# Editing a minibinder against a DUF1318 protein

The target is a DUF1318 domain-containing protein from Candidatus Omnitrophica bacterium ADurb.Bin292, possibly one domain of it. Its site combines a loop with helical surfaces bearing greasy and charged side chains.

Target: MKRFVMFMTALFTFLTLAYPAAFAGKYDLKSITPEVNRALKGRQARYAQLQDMKRSGLVGENNKGFTASLKGDPAAETIVAAENRDRRVIYQALVDQNSLGPSGMMDVQRVFAEVQREKAAPGEKIQGPSGSWETK

Starting binder, 68 residues: FEEILHHVTANTDEPEPPEALKVKVLKRAKELGLDISEAVTDELIEIAMGILLLRKMHRERERNGGAQ

Structure prediction before any mutation:
Amino acid sequence: MKRFVMFMTALFTFLTLAYPAAFAGKYDLKSITPEVNRALKGRQARYAQLQDMKRSGLVGENNKGFTASLKGDPAAETIVAAENRDRRVIYQALVDQNSLGPSGMMDVQRVFAEVQREKAAPGEKIQGPSGSWETK
Amino acid sequence: FEEILHHVTANTDEPEPPEALKVKVLKRAKELGLDISEAVTDELIEIAMGILLLRKMHRERERNGGAQ
């Protein structure tokens, strides 16, 4: 009479197979620590200034996810140094919070370089994956 | 900040273009009654995009790194 024991067995198999890839390596910025929060706020405070320098060609986005001073302007060099310090904090948080291992910082940097290239406005300077500088 | 970021990245693991992420970020901010600046919006889009791309890169490595 009873055949629904097999149905329960199939459900177990379905559950074990259904989600293996979806849960593995669900990377996230899991905690906004005080250090990460300070870095985020530093970037927010300089956002308009940095955008102006990108529009004028004084600053570009390199292929490691950092800003670069392209024309030796002293104000741009100061902004670039502050921006890159804050970006490194955020990148390191992603590495640490997701246990990305020895190549983790390089992976994060490559990913965020691509993000910056995709977000760049027309006319901004970006460094392609080959290392060649381009105008968007 | 954190609530919007997690919302935008919680229900998809696929990378999205910046324009699509901006719509989601602004919609969630409005739902929370938050008035976020352009600087905050851009930062949220950037970090959300980066997280989704990191997840994509990890999935591709698992497919290629499944040594027997």
């Amino acid at each position: 009479m009873k055949r629904f024991v097999m149905f329960m067995t199939a459900l177990f198999t379905f559950l074990t197979l259904a989600y293996p890839a979806a849960f593995a390596g669900k990377y996230d910025l899991k905690s906004i620590t005080p250090e990460v929060n300070r870095a985020l706020k530093g970037r927010q405070a300089r956002y308009a200034q940095l955008q102006d320098m990108k529009r004028s060609g004084l600053v570009g986005e390199n292929n490691k996810g950092f800003t670069a001073s392209l024309k030796g302007d002293p104000a741009a060099e100061t902004i670039v140094a502050a921006e890159n310090r804050d970006r490194r904090v955020i990148y390191q948080a992603l590495v640490d919070q997701n246990s990305l291992g020895p190549s983790g910082m390089m992976d994060v940097q490559r990913v965020f370089a691509e993000v910056q290239r995709e977000k760049a406005a027309p006319g901004e300077k970006i460094q392609g994956p080959s290392g060649s500088w381009e105008t968007k | 900040f954190e609530e919007i970021l997690h919302h935008v990245t919680a229900n998809t693991d696929e990378p999205e273009p910046p324009e699509a992420l901006k719509v989601k970020v602004l919609k969630r901010a409005k739902e929370l009654g938050l008035d976020i600046s352009e600087a905050v919006t851009d930062e949220l889009i950037e970090i959300a995009m980066g997280i989704l791309l990191l997840r994509k890169m990890h999935r591709e490595r698992e497919r290629n790194g499944g040594a027997q």

Every structure and outcome here is predicted, and none is measured. Each trial edits the current lead, initially the starting binder, and edits carry forward only when they score above it.

## A39K/M57F

What do two bulkier residues do in the binder's third helix? The design scores below the current lead. K39 touches the target's Q44 and Y47, as alanine did, while F57 keeps target D107 but loses V111. Neither gains a partner, and either could be responsible.

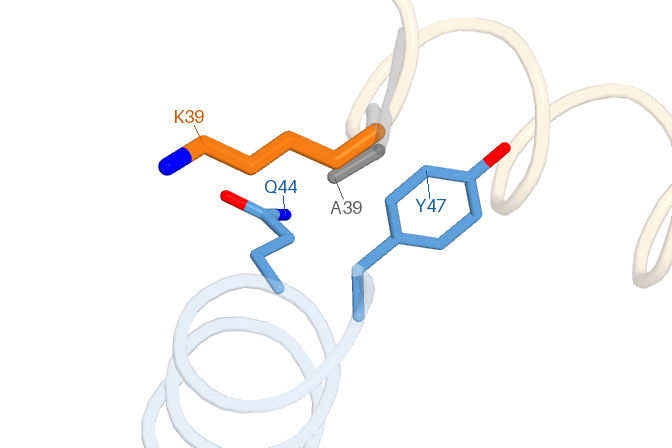
A39K beside target Q44 and Y47, with the old side chain gray, the new one orange and target residues blue. Only one of the repeated predictions is pictured each time, with dashes for its possible hydrogen bonds; the text counts only contacts that most of the models share.

## E43L/G50K

How does the same helix take E43L/G50K? It scores far below the current lead. L43 forfeits a hydrogen bond to target Q44. G50 only grazed the target's V111, F112 and V115; lysine hydrogen-bonds to target Y91 but brings positive charge into greasy surroundings near target R43. Both changes are plausible costs.

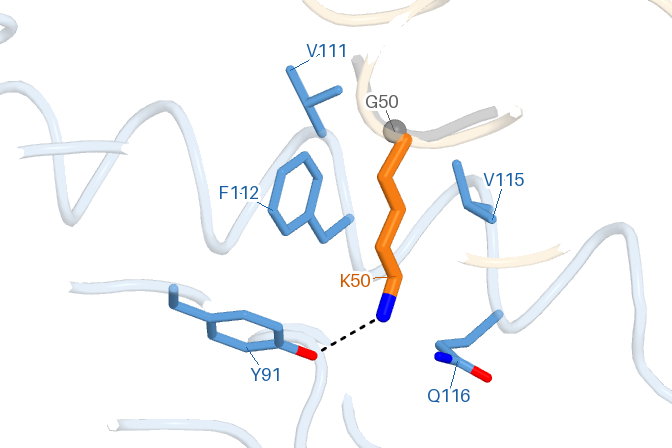
G50K among target Y91, F112, V115 and Q116.

## H58R/R61N

What follows from H58R/R61N, late in that helix? The score holds level. R58 stays against target Y27 but moves its hydrogen bond to the target's G25 backbone. N61 drops both a salt bridge to target D107 and a like-charge encounter with target R110, which may cancel out.

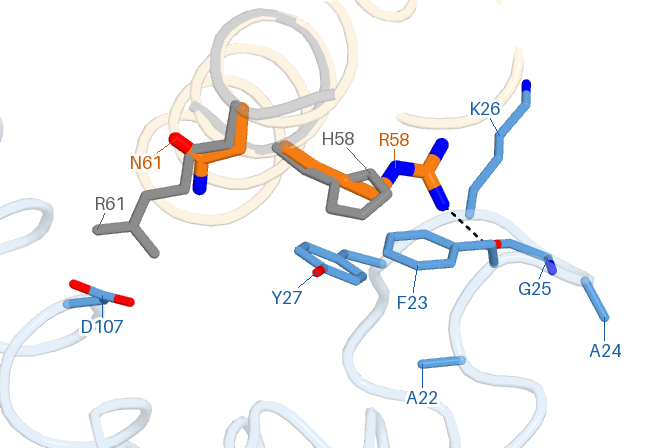
H58R/R61N near target G25, Y27 and D107.

## D42M

Does removing an acid from the third helix matter? The design scores about the same. Methionine still rests against target Y47, and binder E46 takes over the salt bridge to target K119, perhaps covering the loss.

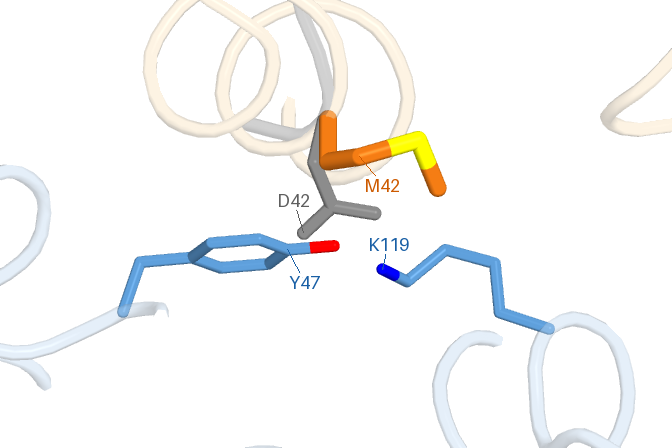
D42M with target Y47 and K119.

## M57L

What about leucine for methionine at 57? This ties with the current lead. The branched side chain keeps target D107 and loses V111, suggesting that this greasy contact is dispensable.

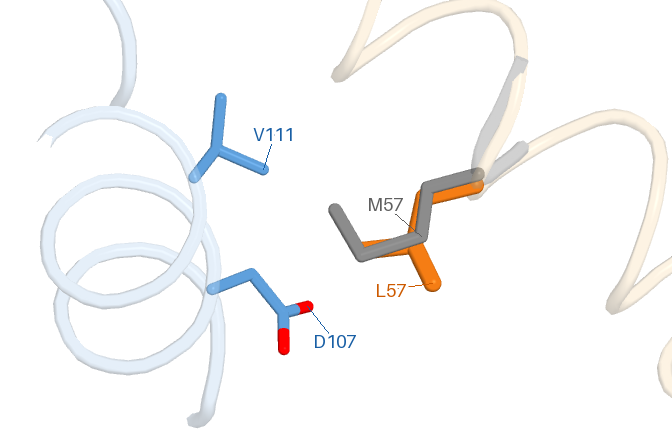
M57L with target D107 and V111.

## G50L

How does leucine fare at the mid-helix glycine? The score is essentially unchanged. L50 nestles against the target's L94, V108, V111 and F112, far more than glycine reached. The chemistry matches, and the contacts don't explain the lack of benefit.

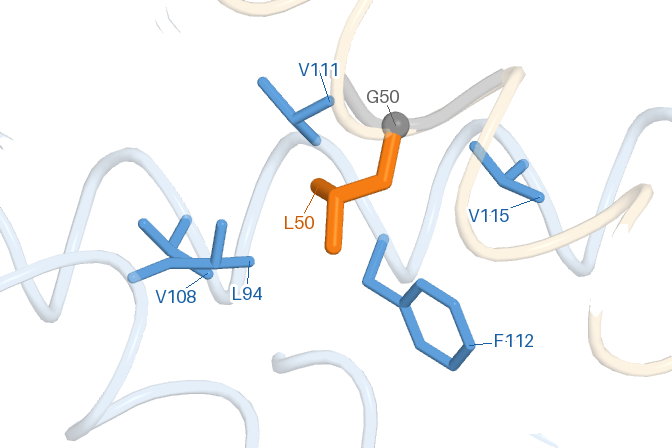
G50L among target L94, V108, V111 and F112.

## V40T

What does a hydroxyl do early in the third helix? V40T scores above the current lead and replaces it. Valine merely touched target Q44, whereas similarly sized threonine hydrogen-bonds to it, probably a better match for an amide. Binder E43 also gains a salt bridge to target R43.

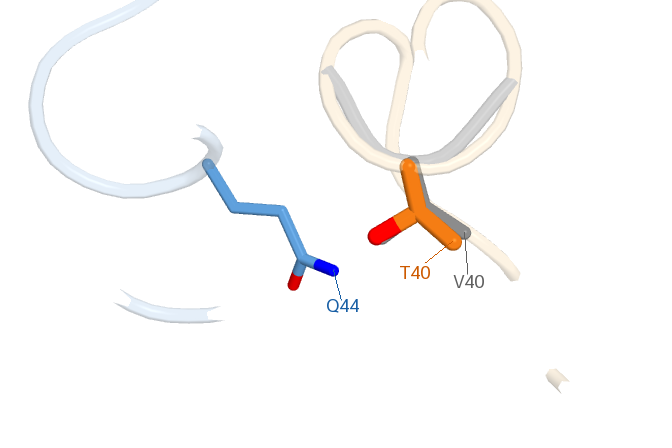
V40T beside target Q44.

## D13P/E46R

What happens with a loop proline and a third-helix charge reversal? The score stays about level. P13 loses a salt bridge to target K26. R46 loses one to target R43 and sits near the target's positive R43, K54 and K119, but keeps the hydrogen bond to Q116. New bonds from binder T9 and R55 to target D28 may compensate.

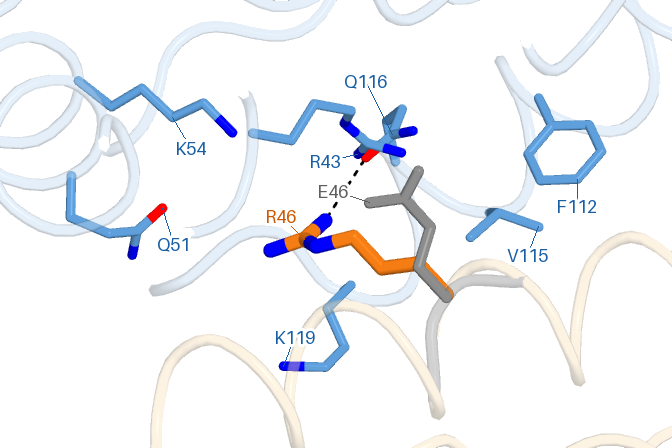
E46R near target R43, K54, Q116 and K119.

## D42M/I51F

How do these two greasy third-helix replacements fare? Together they score far below the current lead. M42 again loses its bridge to target K119. I51 lay against target D28; phenylalanine also reaches Y27, L29 and L94, while binder L5 loses target L29. Since D42M alone was neutral earlier, crowding by the ring is the likelier cause.

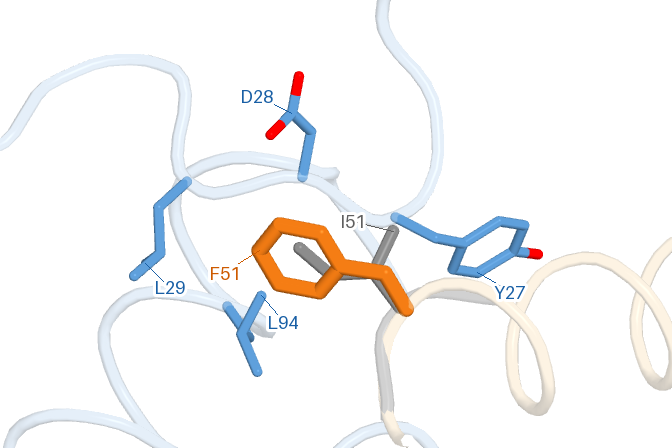
I51F among target Y27, D28, L29 and L94.

## L5F/R55Q

What comes of L5F in the first helix and R55Q in the third? The score hardly moves. F5 touches target L29, as leucine did. Q55 keeps the hydrogen bond to the target's Y27 backbone and no longer puts positive charge beside target K26. Arginine therefore seems optional here.

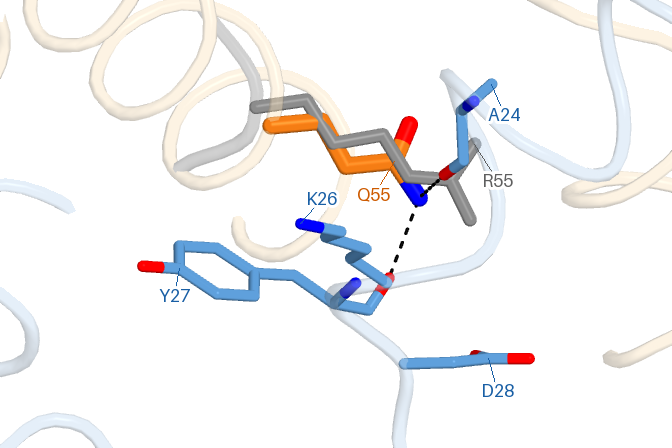
R55Q beside target K26, Y27 and D28.

## E46H

How does histidine serve at 46? It scores below the current lead. The salt bridge to target R43 becomes a hydrogen bond, while contacts with target F112, Q116 and K119 persist. Arginine also lost that bridge without penalty, so the shorter, stiffer ring may simply fit less well.

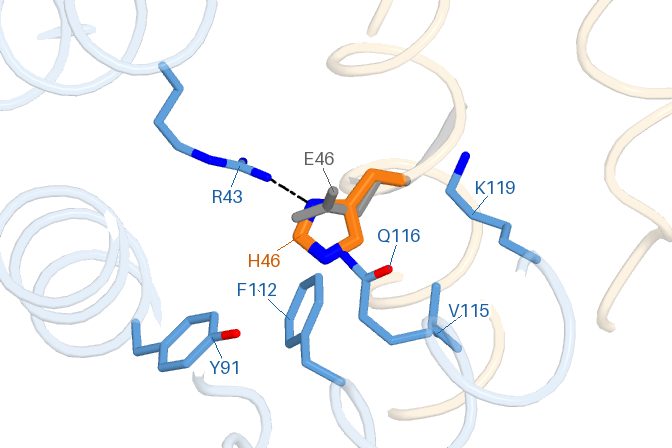
E46H near target R43, F112, Q116 and K119.

## K30E

Does a charge reversal in the second helix register? The design scores level with the current lead. Neither lysine nor glutamate makes lasting contact with the target here.

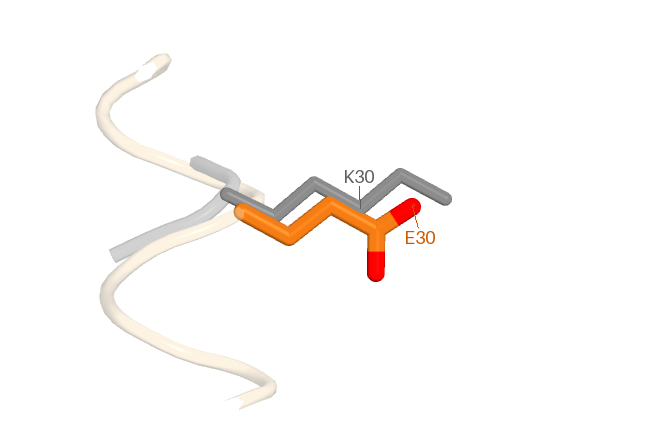
K30E, with no target residue close enough to draw.

## E46R

What does E46R do alone? Again the score is about unchanged. Arginine gives up target R43 and F112, touches V115 and keeps its bond to Q116, despite the target's nearby K54 and K119. Binder T9 and R55 again engage target D28, possibly offsetting the repulsion.

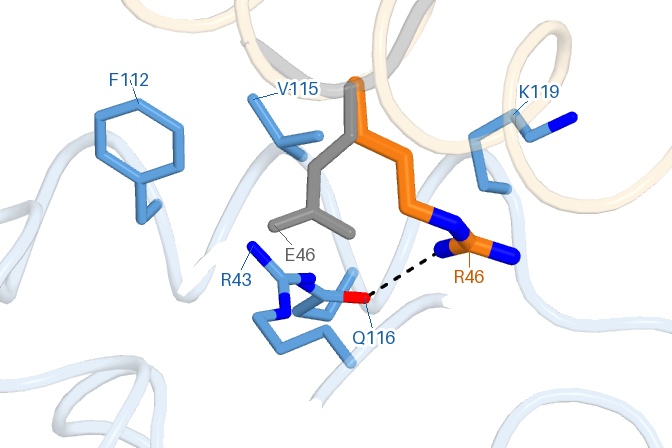
E46R near target R43, V115, Q116 and K119.

## L53I/R55E

What about L53I/R55E, both in the third helix? The design scores far below the current lead, and no reliable bound arrangement emerges. L53 had touched target V111 and E114, and R55 the target's K26 and Y27. Isoleucine suits helices less well, and glutamate might repel target D28, but both explanations are speculative.

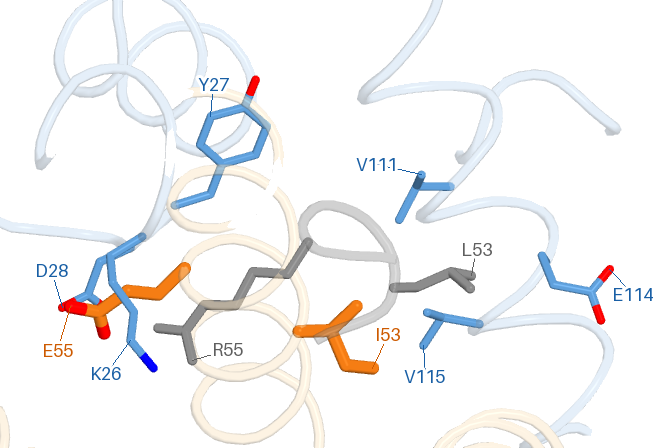
L53I/R55E laid onto the earlier design's pose, near target Y27, D28, V111 and E114.

## D42P/I47L

How does the third helix respond to D42P/I47L? The score falls far below the current lead's. P42 swaps the salt bridge to target K119 for a backbone hydrogen bond. L47 presses on target L29 and F112, which isoleucine only brushed. Binder E38 loses target Y47, hinting that proline distorts the helix, though neither edit is tested alone.

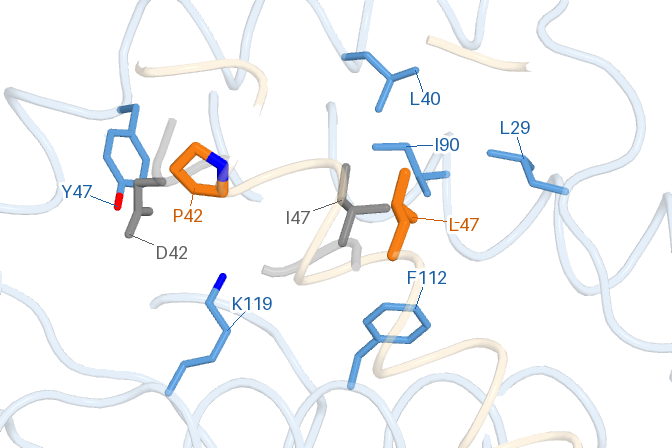
D42P/I47L near target L29, Y47, F112 and K119.

## K30E/L44I

What if K30E comes with L44I in the third helix? The pair scores above the current lead, and both edits carry forward. Neither position steadily touches the target, before or after. Elsewhere, binder T9 hydrogen-bonds to target D28, E46 bridges to target K119, and I51 gains target L29. K30E alone was neutral, so L44I or the combination may subtly reseat the helices.

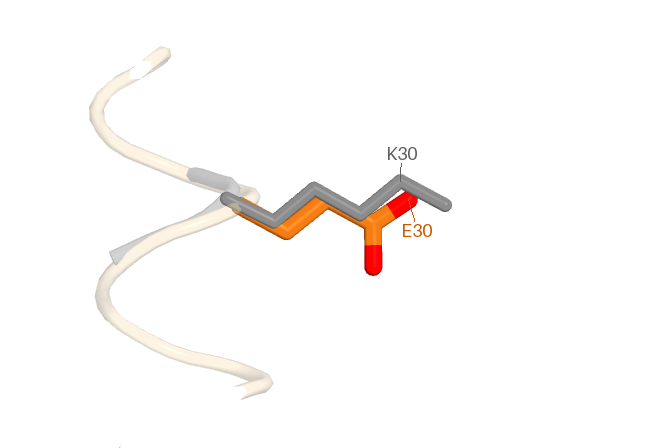
K30E, with no target residue near enough to show.

## K22E/E43Y

How does K22E in the second helix fare with E43Y in the third? This design scores above the current lead and takes its place. Position 22 makes no steady contact either way. E43 touched target L40 and bonded to R43 and Q44; tyrosine instead lies against the target's R43, Q44 and Y47, hydrogen-bonding to the R43 backbone. That broad ring contact plausibly helps, though K22E may contribute.

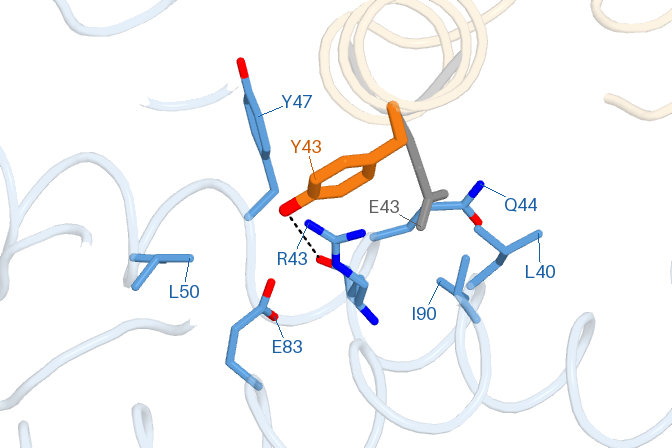
E43Y among target L40, R43, Q44 and Y47.

## I51H

What does a polar ring do at 51? It scores far below the current lead. Isoleucine touched the target's D28, L29 and L94. Histidine hydrogen-bonds to target Y27 and D28 but abandons both leucines, while binder L5 and T9 lose their hold on the target's loop. As with phenylalanine, a ring seems to disturb the fit.

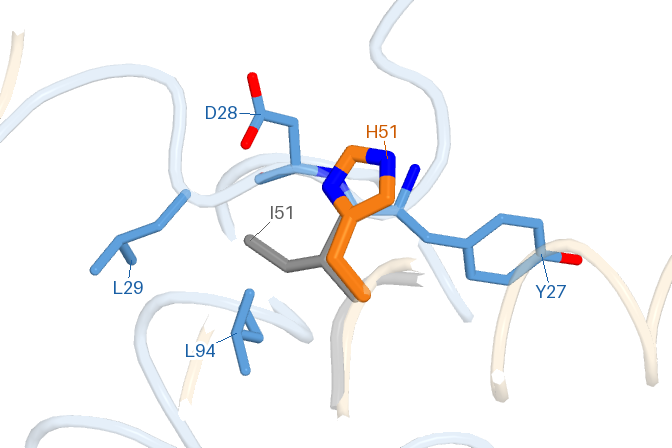
I51H among target Y27, D28, L29 and L94.

## The final design

The best design carries K22E/K30E/V40T/E43Y/L44I. It scores far above the start, and its interface is predicted with confidence.

Final binder: FEEILHHVTANTDEPEPPEALEVKVLKRAEELGLDISEATTDYIIEIAMGILLLRKMHRERERNGGAQ

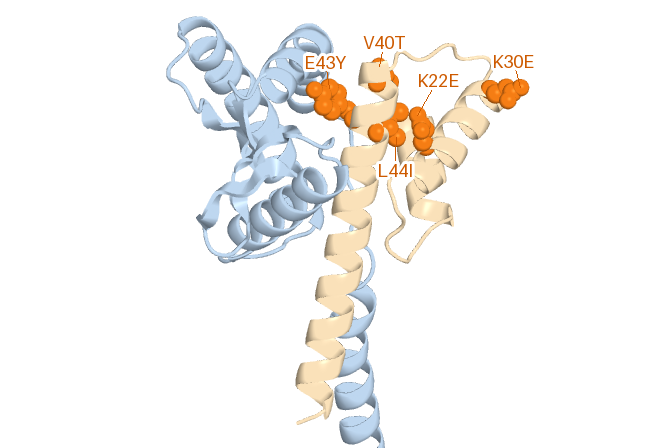
The final complex, with the target pale blue, the binder pale orange and changed side chains as orange spheres.

## What this target wants

The predictions favor a long helix carrying most of the interface. Near its start, they favor a small hydrogen-bonding residue at binder position 40 for target Q44 and, with less certainty, tyrosine at 43 against target R43 and Y47. Position 46, facing target Q116, accepts long, flexible glutamate or arginine better than histidine.

Further along, greasy binder M49, L53 and L54 cover the target's V108, V111 and V115. Binder I51 meets target L29 and L94, and appears to need a branched, nonaromatic side chain. Binder L5, H6, T9, R55 and H58 hold the target's loop from Y27 to L29, largely through hydrogen bonds.

The predictions disfavor rings at 51. They also caution against proline at 42, lysine at 50 and glutamate at 55, although each appears only alongside another edit. Extra contacts alone do not ensure a better prediction, and positions away from the interface can still matter.